The starting design was an antibody Fv set against the strands and an adjoining loop of a PRC-barrel domain-containing protein from Pseudomonadota. The structures were modeled, so every effect on binding described here is a prediction rather than a measurement.

Target: MAGNQDANPSTKALIKADAAKLVKREVPIVGDNGKPTGKMRKVEVGADEVLDFAVRDDGAVVVVTVDGKKLFGSVKA

Starting heavy (HC) and light (LC) variable domains: VH: EVQLQQSGAELVKPGASVKISCKASGYTFTDYFMNWVKQSRGKSLEWIGYILPKYGVTNYNQRFKGKATLTVDKSSSTAYIQLNSLTSEDSAVYYCARESLREFDGMDYWGQGTSVTVSS VL: DIVMTQTTSSLSASLGDRVTISCRASQDIYKFLNWYQQKPDGTVKLLLYYTDKLQSGVPSRFSGSGSGTDYSLTISNLEPEDIATYYCQQSWDTPATFGGGTKLEIK

Predicted starting complex, target first:
């Protein structure tokens, strides 16, 4: 992980494929009766699903997906 | 310096459609989501959805799918909401509000609101 | 949908008082909680975002706190201009959702 606090292009700028790995979608788990169980599972985000992304100075990441969702993550986690 | 100027009040009959505009100035229109929010008389605020003008991508509250359509005109920095098949339950004030794509700072500037009254 | 609850719908206080407005989320929202002020004429302004960050131009007598599901807005040294309805709003997940509002009146 980059430990640099200058918020800027460390030796390598992130691209969409990198951002996609830092976030996940949450989708409901449905039971046999077709109703949500109250539990969620995490689903991978593909690089082709990323429309745009941003990284804050504190390492927080936001991804906007092609379907218009905002997903949050962190370069530190 | 940031301003969101909405079109004027609408008095319409049931079954009609209405299109409300929100003209943005003082910032880069394509860098911010534009949200739309409904407030019925005496009630709380209800999120309708947003559009990201850079791409035209939308996300709607499920309760407004089929009722509301969000569009933008990037050349005039204007966002629109169209409301279809109006009923008295659509009578409300409608706000536009911008939201940062790159910061997590809420809806930081709001339009003045547009009153829609649906009466027979 | 994440339900936001403001159990106090209206509140009356005197100039100079300190008041606290509560907001509860139906699940953890990880401090993605914003506060808005709506004046009687309908104008809406952002006061605080991410629980406790003060929006530019907002007086420091407004402050926020909370984590998990429980959040609050504190207004110290009430001024006449603070007559408004205050809404919390979560920005963790879509649809974005608002609390029912707390109307503040000053005696």
């Amino acid at each position: 992980m980059a430990g640099n606090q200058d918020a800027n292009p460390s030796t390598k700028a992130l691209i969409k494929a990198d951002a996609a790995k830092l976030v996940k979608r949450e989708v409901p788990i449905v039971g046999d009766n077709g109703k949500p169980t109250g539990k969620m599972r995490k689903v991978e985000v593909g690089a082709d699903e990323v429309l745009d992304f941003a990284v804050r100075d504190d390492g927080a990441v936001v991804v906007v997906t092609v379907d218009g969702k905002k997903l949050f993550g962190s370069v530190k986690a | 310096e940031v301003q969101l100027q909405q079109s004027g009040a609408e008095l319409v009959k049931p079954g009609a459609s209405v299109k409300i505009s929100c003209k943005a100035s003082g910032y880069t229109f394509t860098d911010y989501f534009m949200n739309w929010v409904k407030q019925s008389r005496g009630k709380s605020l209800e999120w309708i959805g947003y559009i990201l003008p850079k791409y035209g991508v939308t996300n709607y509250n499920q309760r407004f799918k089929g009722k509301a359509t969000l569009t933008v005109d990037k050349s005039s920095s204007t966002a629109y909401i169209q409301l279809n098949s109006l009923t008295s339950e659509d009578s409300a004030v409608y706000y536009c509000a911008r939201e940062s794509l790159r910061e997590f700072d809420g809806m930081d500037y709001w339009g003045q609101g547009t009153s829609v009254t649906v009466s027979s | 949908d994440i339900v936001m609850t403001q159990t106090t719908s209206s509140l009356s206080a005197s100039l100079g008082d300190r008041v606290t407005i509560s907001c509860r989320a139906s699940q953890d929202i990880y401090k993605f909680l914003n506060w808005y002020q709506q004046k009687p004429d309908g104008t809406v302004k952002l006061l605080l975002y991410y629980t406790d960050k003060l929006q530019s131009g907002v007086p420091s007598r407004f402050s926020g706190s909370g984590s998990g599901t429980d959040y609050s807005l504190t207004i110290s040294n009430l001024e006449p201009e603070d007559i408004a309805t205050y809404y919390c709003q979560q920005s963790w997940d879509t649809p974005a959702t608002f609390g029912g509002g707390t109307k503040l009146e000053i005696k």

With each chain numbered sequentially, HC CDR-H2 lay over target Leu51, Asp52 and Gly68, while CDR-H3 reached target Ala54, Arg56 and Phe72. Target Lys70 packed against HC Phe33 and Tyr50 and paired with HC Glu99. LC Phe32 and Trp92 met target Phe72, and LC Asp93 and Thr94 held target Lys69.

The first variant carried HC p.Leu52Phe in CDR-H2, where leucine only grazed target Val64. Judged against the starting design, the swap improved predicted binding. The ring packed against target Asp52 and Val64, probably filling space that leucine had left open. HC Leu101 also gained contact with target Ala54, while HC Asn59 lost its packing on target Gly68. This became the baseline, the design on which further swaps were made.

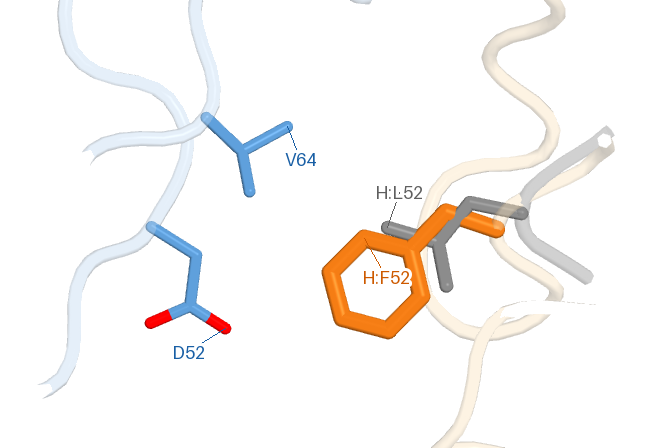
HC p.Leu52Phe beside target Asp52 and Val64, with the old side chain gray, the new one orange and target residues blue. Here and below, any dashes link polar atoms that lie close in one sampled model; the text counts only contacts that most of the models share.

In CDR-H3, HC p.Arg102Thr replaced an arginine that rested on target Ala54. The variant was predicted to bind far less strongly than the baseline and was dropped. No reliable pose emerged, though a short, branched threonine may lack the reach to cover that surface.

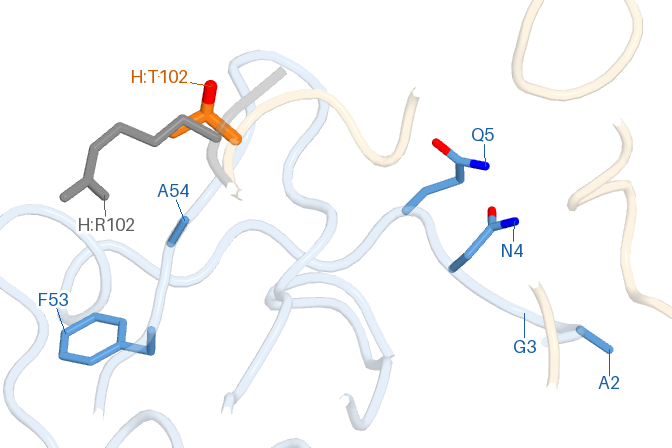
HC p.Arg102Thr with target Phe53, Ala54 and residues near the target's N terminus.

HC p.Lys54Arg altered the CDR-H2 lysine that formed a salt bridge with target Asp52. With it in place, the modeled binder appeared to roughly match the baseline. Arginine kept the bridge, and HC Asn59 regained its packing on target Gly68. Either positive side chain seemed adequate, and lysine stayed.

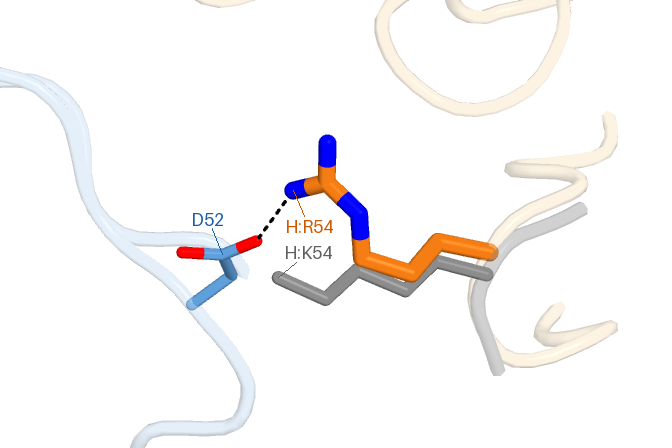
HC p.Lys54Arg beside target Asp52.

HC p.Arg102Asp reversed the charge of the CDR-H3 residue lying against target Ala54. In the prediction, this binder fell far short of the baseline and could not be placed with confidence. Aspartate might be repelled by nearby target Asp52, but the threonine result suggested that losing arginine's length or charge was damaging in itself. Arginine was retained.

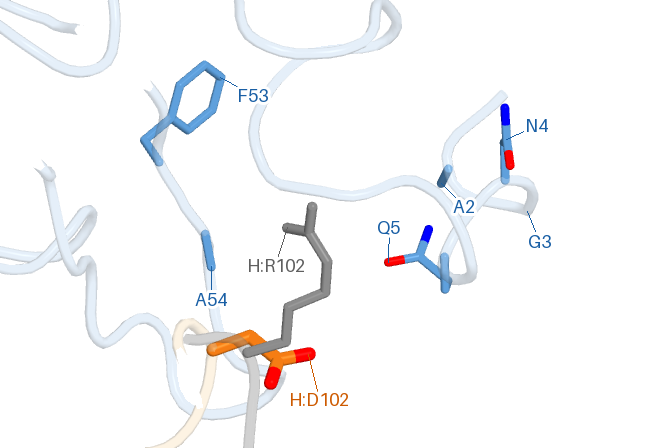
HC p.Arg102Asp with target Phe53, Ala54 and the stretch from Ala2 to Gln5.

In CDR-H1, HC p.Phe33Val removed a ring that touched target Val64 and Lys70. Relative to the baseline, the swap sharply diminished computed binding and was discarded. The pose was uncertain. Valine is also hydrophobic, but was probably too small to span target Val64 and the aliphatic stem of Lys70.

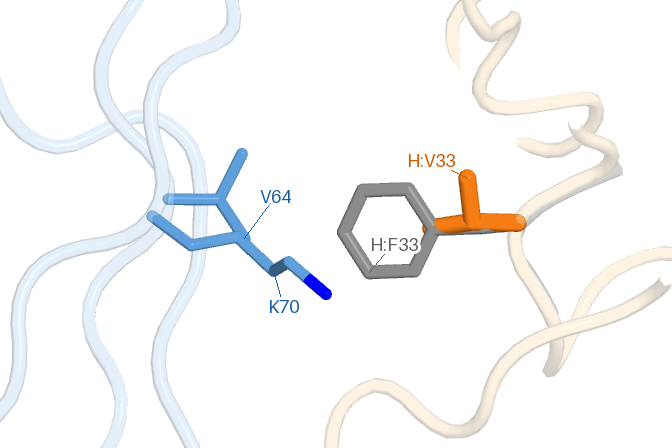
HC p.Phe33Val beside target Val64 and Lys70.

HC p.Val57Tyr enlarged a CDR-H2 residue tucked against target Leu51 and Gly68. This variant was expected to bind much more weakly than the baseline, so valine remained. No dependable arrangement was found, perhaps because there was too little room for a ring so close to the target's backbone.

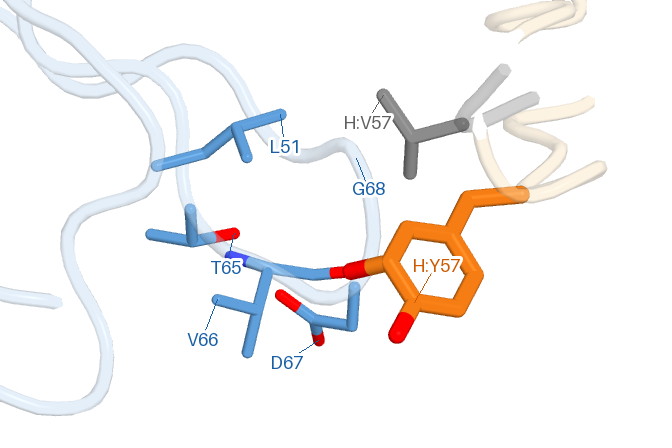
HC p.Val57Tyr with target Leu51 and the stretch from Thr65 to Gly68.

HC p.Tyr50Val replaced the CDR-H2 tyrosine that hydrogen-bonded to the backbone of target Gly68 and leaned on target Lys70. With valine there, the modeled binder appeared to underperform the baseline badly, and its placement was unresolved. Valine has neither the hydroxyl nor the broad ring, so it plausibly forfeited both interactions. Tyrosine was kept.

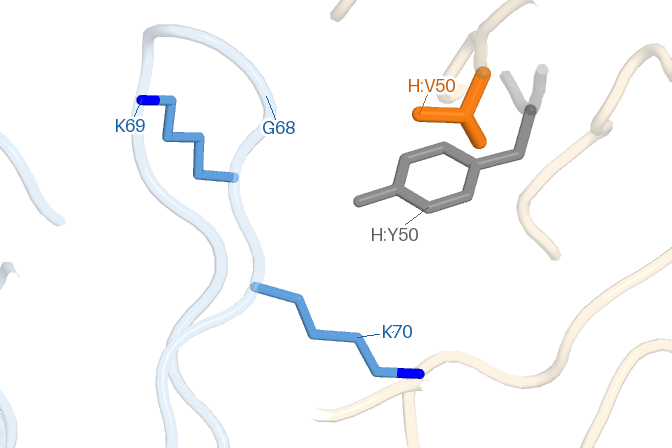
HC p.Tyr50Val beside target Gly68, Lys69 and Lys70.

HC p.Leu101Asn put an amide in CDR-H3 where leucine contacted target Asp52, Ala54 and Val62. The binder's predicted performance was far below the baseline's, and the swap was set aside. There was no trustworthy pose to inspect, but burying a polar group against the small hydrophobic side chains of this patch would likely be costly.

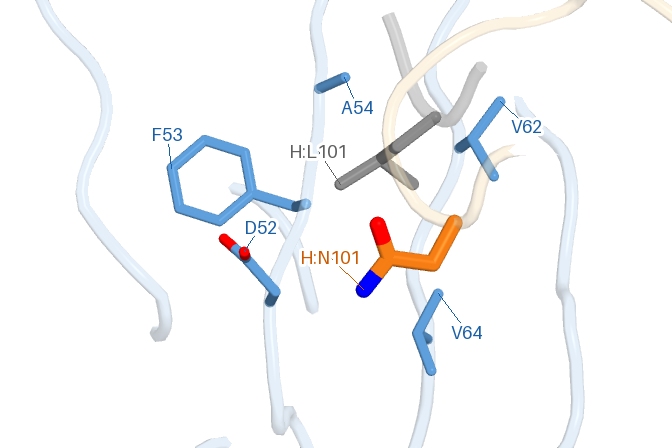
HC p.Leu101Asn with target Asp52, Phe53, Ala54, Val62 and Val64.

HC p.Phe52His exchanged the CDR-H2 ring on target Asp52 and Val64 for an imidazole. Against the baseline, it greatly reduced predicted binding and gave no convincing pose. Since leucine and histidine both fared worse than phenylalanine, the position seemed to need bulk and hydrophobicity together. Phenylalanine stayed.

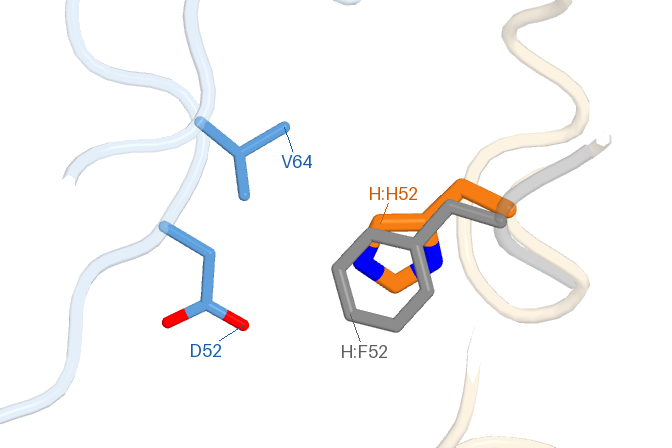
HC p.Phe52His, laid onto the earlier design's pose, beside target Asp52 and Val64.

HC p.Lys54Tyr placed a neutral aromatic where the CDR-H2 lysine paired with target Asp52. The variant was computed to bind far less strongly than the baseline and was not kept. Its geometry was uncertain, but given that arginine had been tolerated, the missing positive charge was the likely cause.

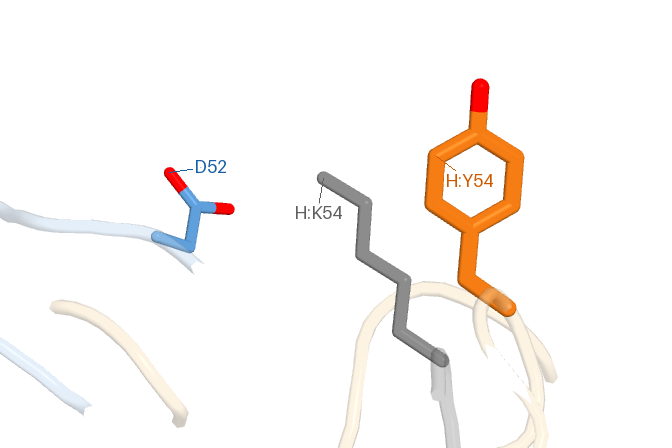
HC p.Lys54Tyr beside target Asp52.

HC p.Asp105Met changed a CDR-H3 residue that had no persistent contact with the target. With methionine in place, predicted binding looked about level with the baseline. Methionine found no steady partner either, which may explain the indifference, although HC Asn59 again packed on target Gly68. Aspartate was carried forward.

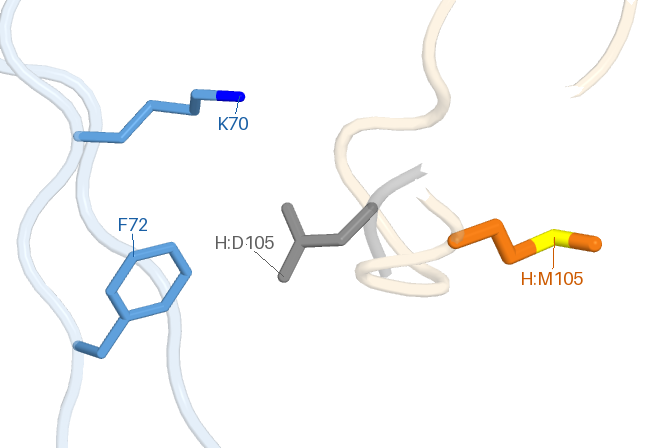
HC p.Asp105Met with target Lys70 and Phe72.

HC p.Leu101Phe introduced a ring where the CDR-H3 leucine met target Asp52, Ala54 and Val62. The binder outperformed the baseline in the prediction and replaced it. Phenylalanine kept those contacts and extended to target Phe53 and Val64. Elsewhere, HC Asn59 recovered its packing on target Gly68, and HC Tyr55 lost a hydrogen bond to the backbone of target Leu51. Taken with the asparagine result, this suggested that the strand face rewarded broad hydrophobic coverage.

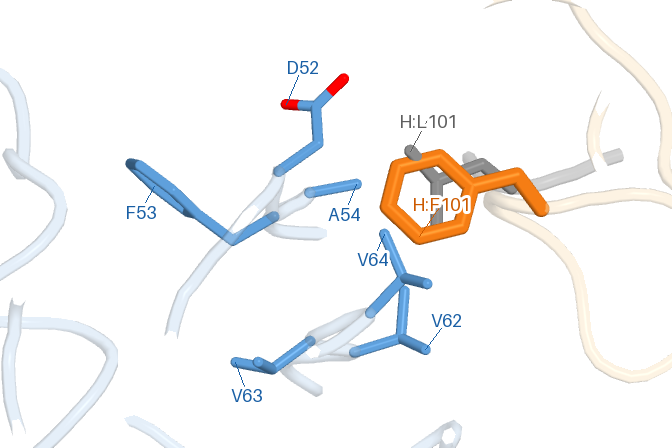
HC p.Leu101Phe with target Asp52 to Ala54 and Val62 to Val64.

HC p.Tyr50Arg put a positive charge where the CDR-H2 tyrosine engaged target Gly68 and Lys70. Compared with the baseline, it weakened modeled binding by a wide margin and was dropped. Arginine still bonded to the backbone of target Gly68 but no longer packed on Lys70, whose like charge may have repelled it. The neighbors changed too: HC Asn59 moved its hydrogen bond from the backbone of target Gly68 to that of Asp67, HC Val57 left target Gly68, and LC Thr94 lost its bond to target Lys69. A hydrogen bond alone apparently could not stand in for tyrosine.

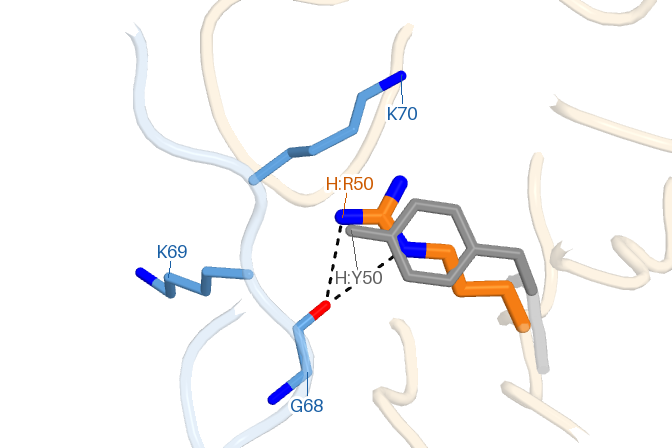
HC p.Tyr50Arg beside target Gly68, Lys69 and Lys70.

HC p.Phe104Tyr added a hydroxyl to the CDR-H3 ring lying on target Arg56, Ala60 and Phe72. The variant was predicted to bind more strongly than the baseline and took its place. Tyrosine itself only brushed target Arg56, but the backbone of HC Phe101 now hydrogen-bonded to that arginine, HC Asp105 replaced HC Glu103 as its salt-bridge partner, and HC Arg102 paired with target Asp52. The benefit therefore seemed indirect, arising from a rearrangement of the loop's polar contacts.

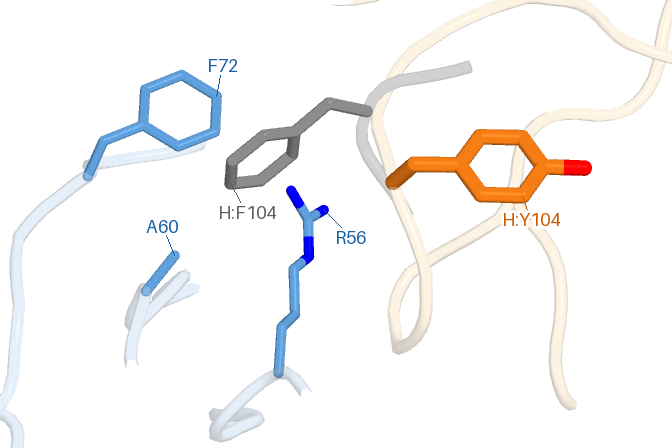
HC p.Phe104Tyr with target Arg56, Ala60 and Phe72.

HC p.Asp105Glu lengthened the CDR-H3 acid, which by now bridged target Arg56 and Lys70 and touched target Phe72. The modeled binder performed much like the baseline, so aspartate stayed. Glutamate preserved those contacts. The backbone of HC Glu103 bonded to target Arg56, and HC Tyr104 packed on target Arg56 and bonded to target Asp58, but HC Arg102 lost its bridge to target Asp52. The gains and the loss may have canceled.

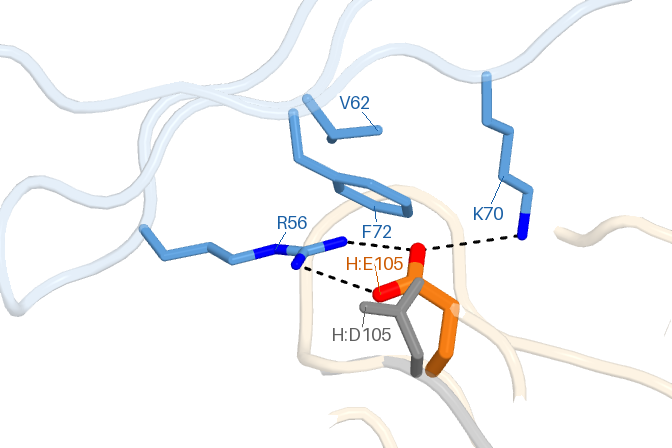
HC p.Asp105Glu with target Arg56, Val62, Lys70 and Phe72.

The best design combined HC p.Leu52Phe, p.Leu101Phe and p.Phe104Tyr with an unchanged LC. It was predicted to bind far better than the start, although confidence in its interface was only moderate.

Final design: VH: EVQLQQSGAELVKPGASVKISCKASGYTFTDYFMNWVKQSRGKSLEWIGYIFPKYGVTNYNQRFKGKATLTVDKSSSTAYIQLNSLTSEDSAVYYCARESFREYDGMDYWGQGTSVTVSS VL: DIVMTQTTSSLSASLGDRVTISCRASQDIYKFLNWYQQKPDGTVKLLLYYTDKLQSGVPSRFSGSGSGTDYSLTISNLEPEDIATYYCQQSWDTPATFGGGTKLEIK

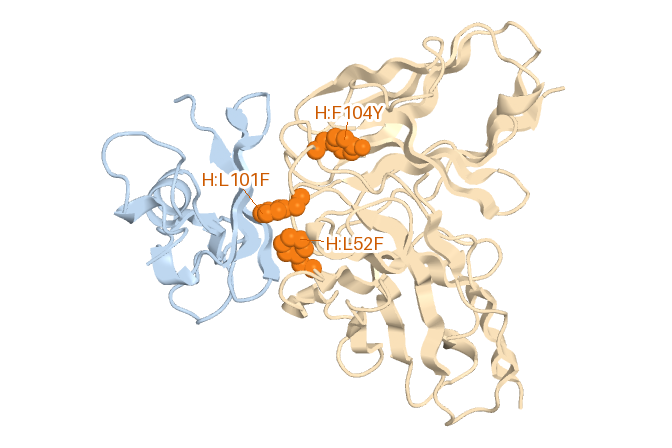
The whole final complex, with the target pale blue, the binder pale orange and side chains that differ from the start as orange spheres.

Overall, the predictions favored large hydrophobic rings at HC 33, 52 and 101, covering the strand face around target Val64. They favored tyrosine at HC 50, which both bonded to target Gly68 and packed on Lys70, and a compact residue such as valine at HC 57. Around that core they preferred complementary charges: lysine or arginine at HC 54 and arginine at HC 102 facing target Asp52. Tyrosine was preferred at HC 104, and with it present, either acid at HC 105 could bridge target Arg56 and Lys70. HC Tyr55, Asn59 and Glu99 and the LC contacts with target Lys69 and Phe72 also contributed to the interface but were never varied. The changes to avoid, by these predictions, were shrinking the rings at HC 33 or 50, putting a positive charge at HC 50, making HC 52 or 101 polar, crowding HC 57, and removing the long basic side chains at HC 54 or 102.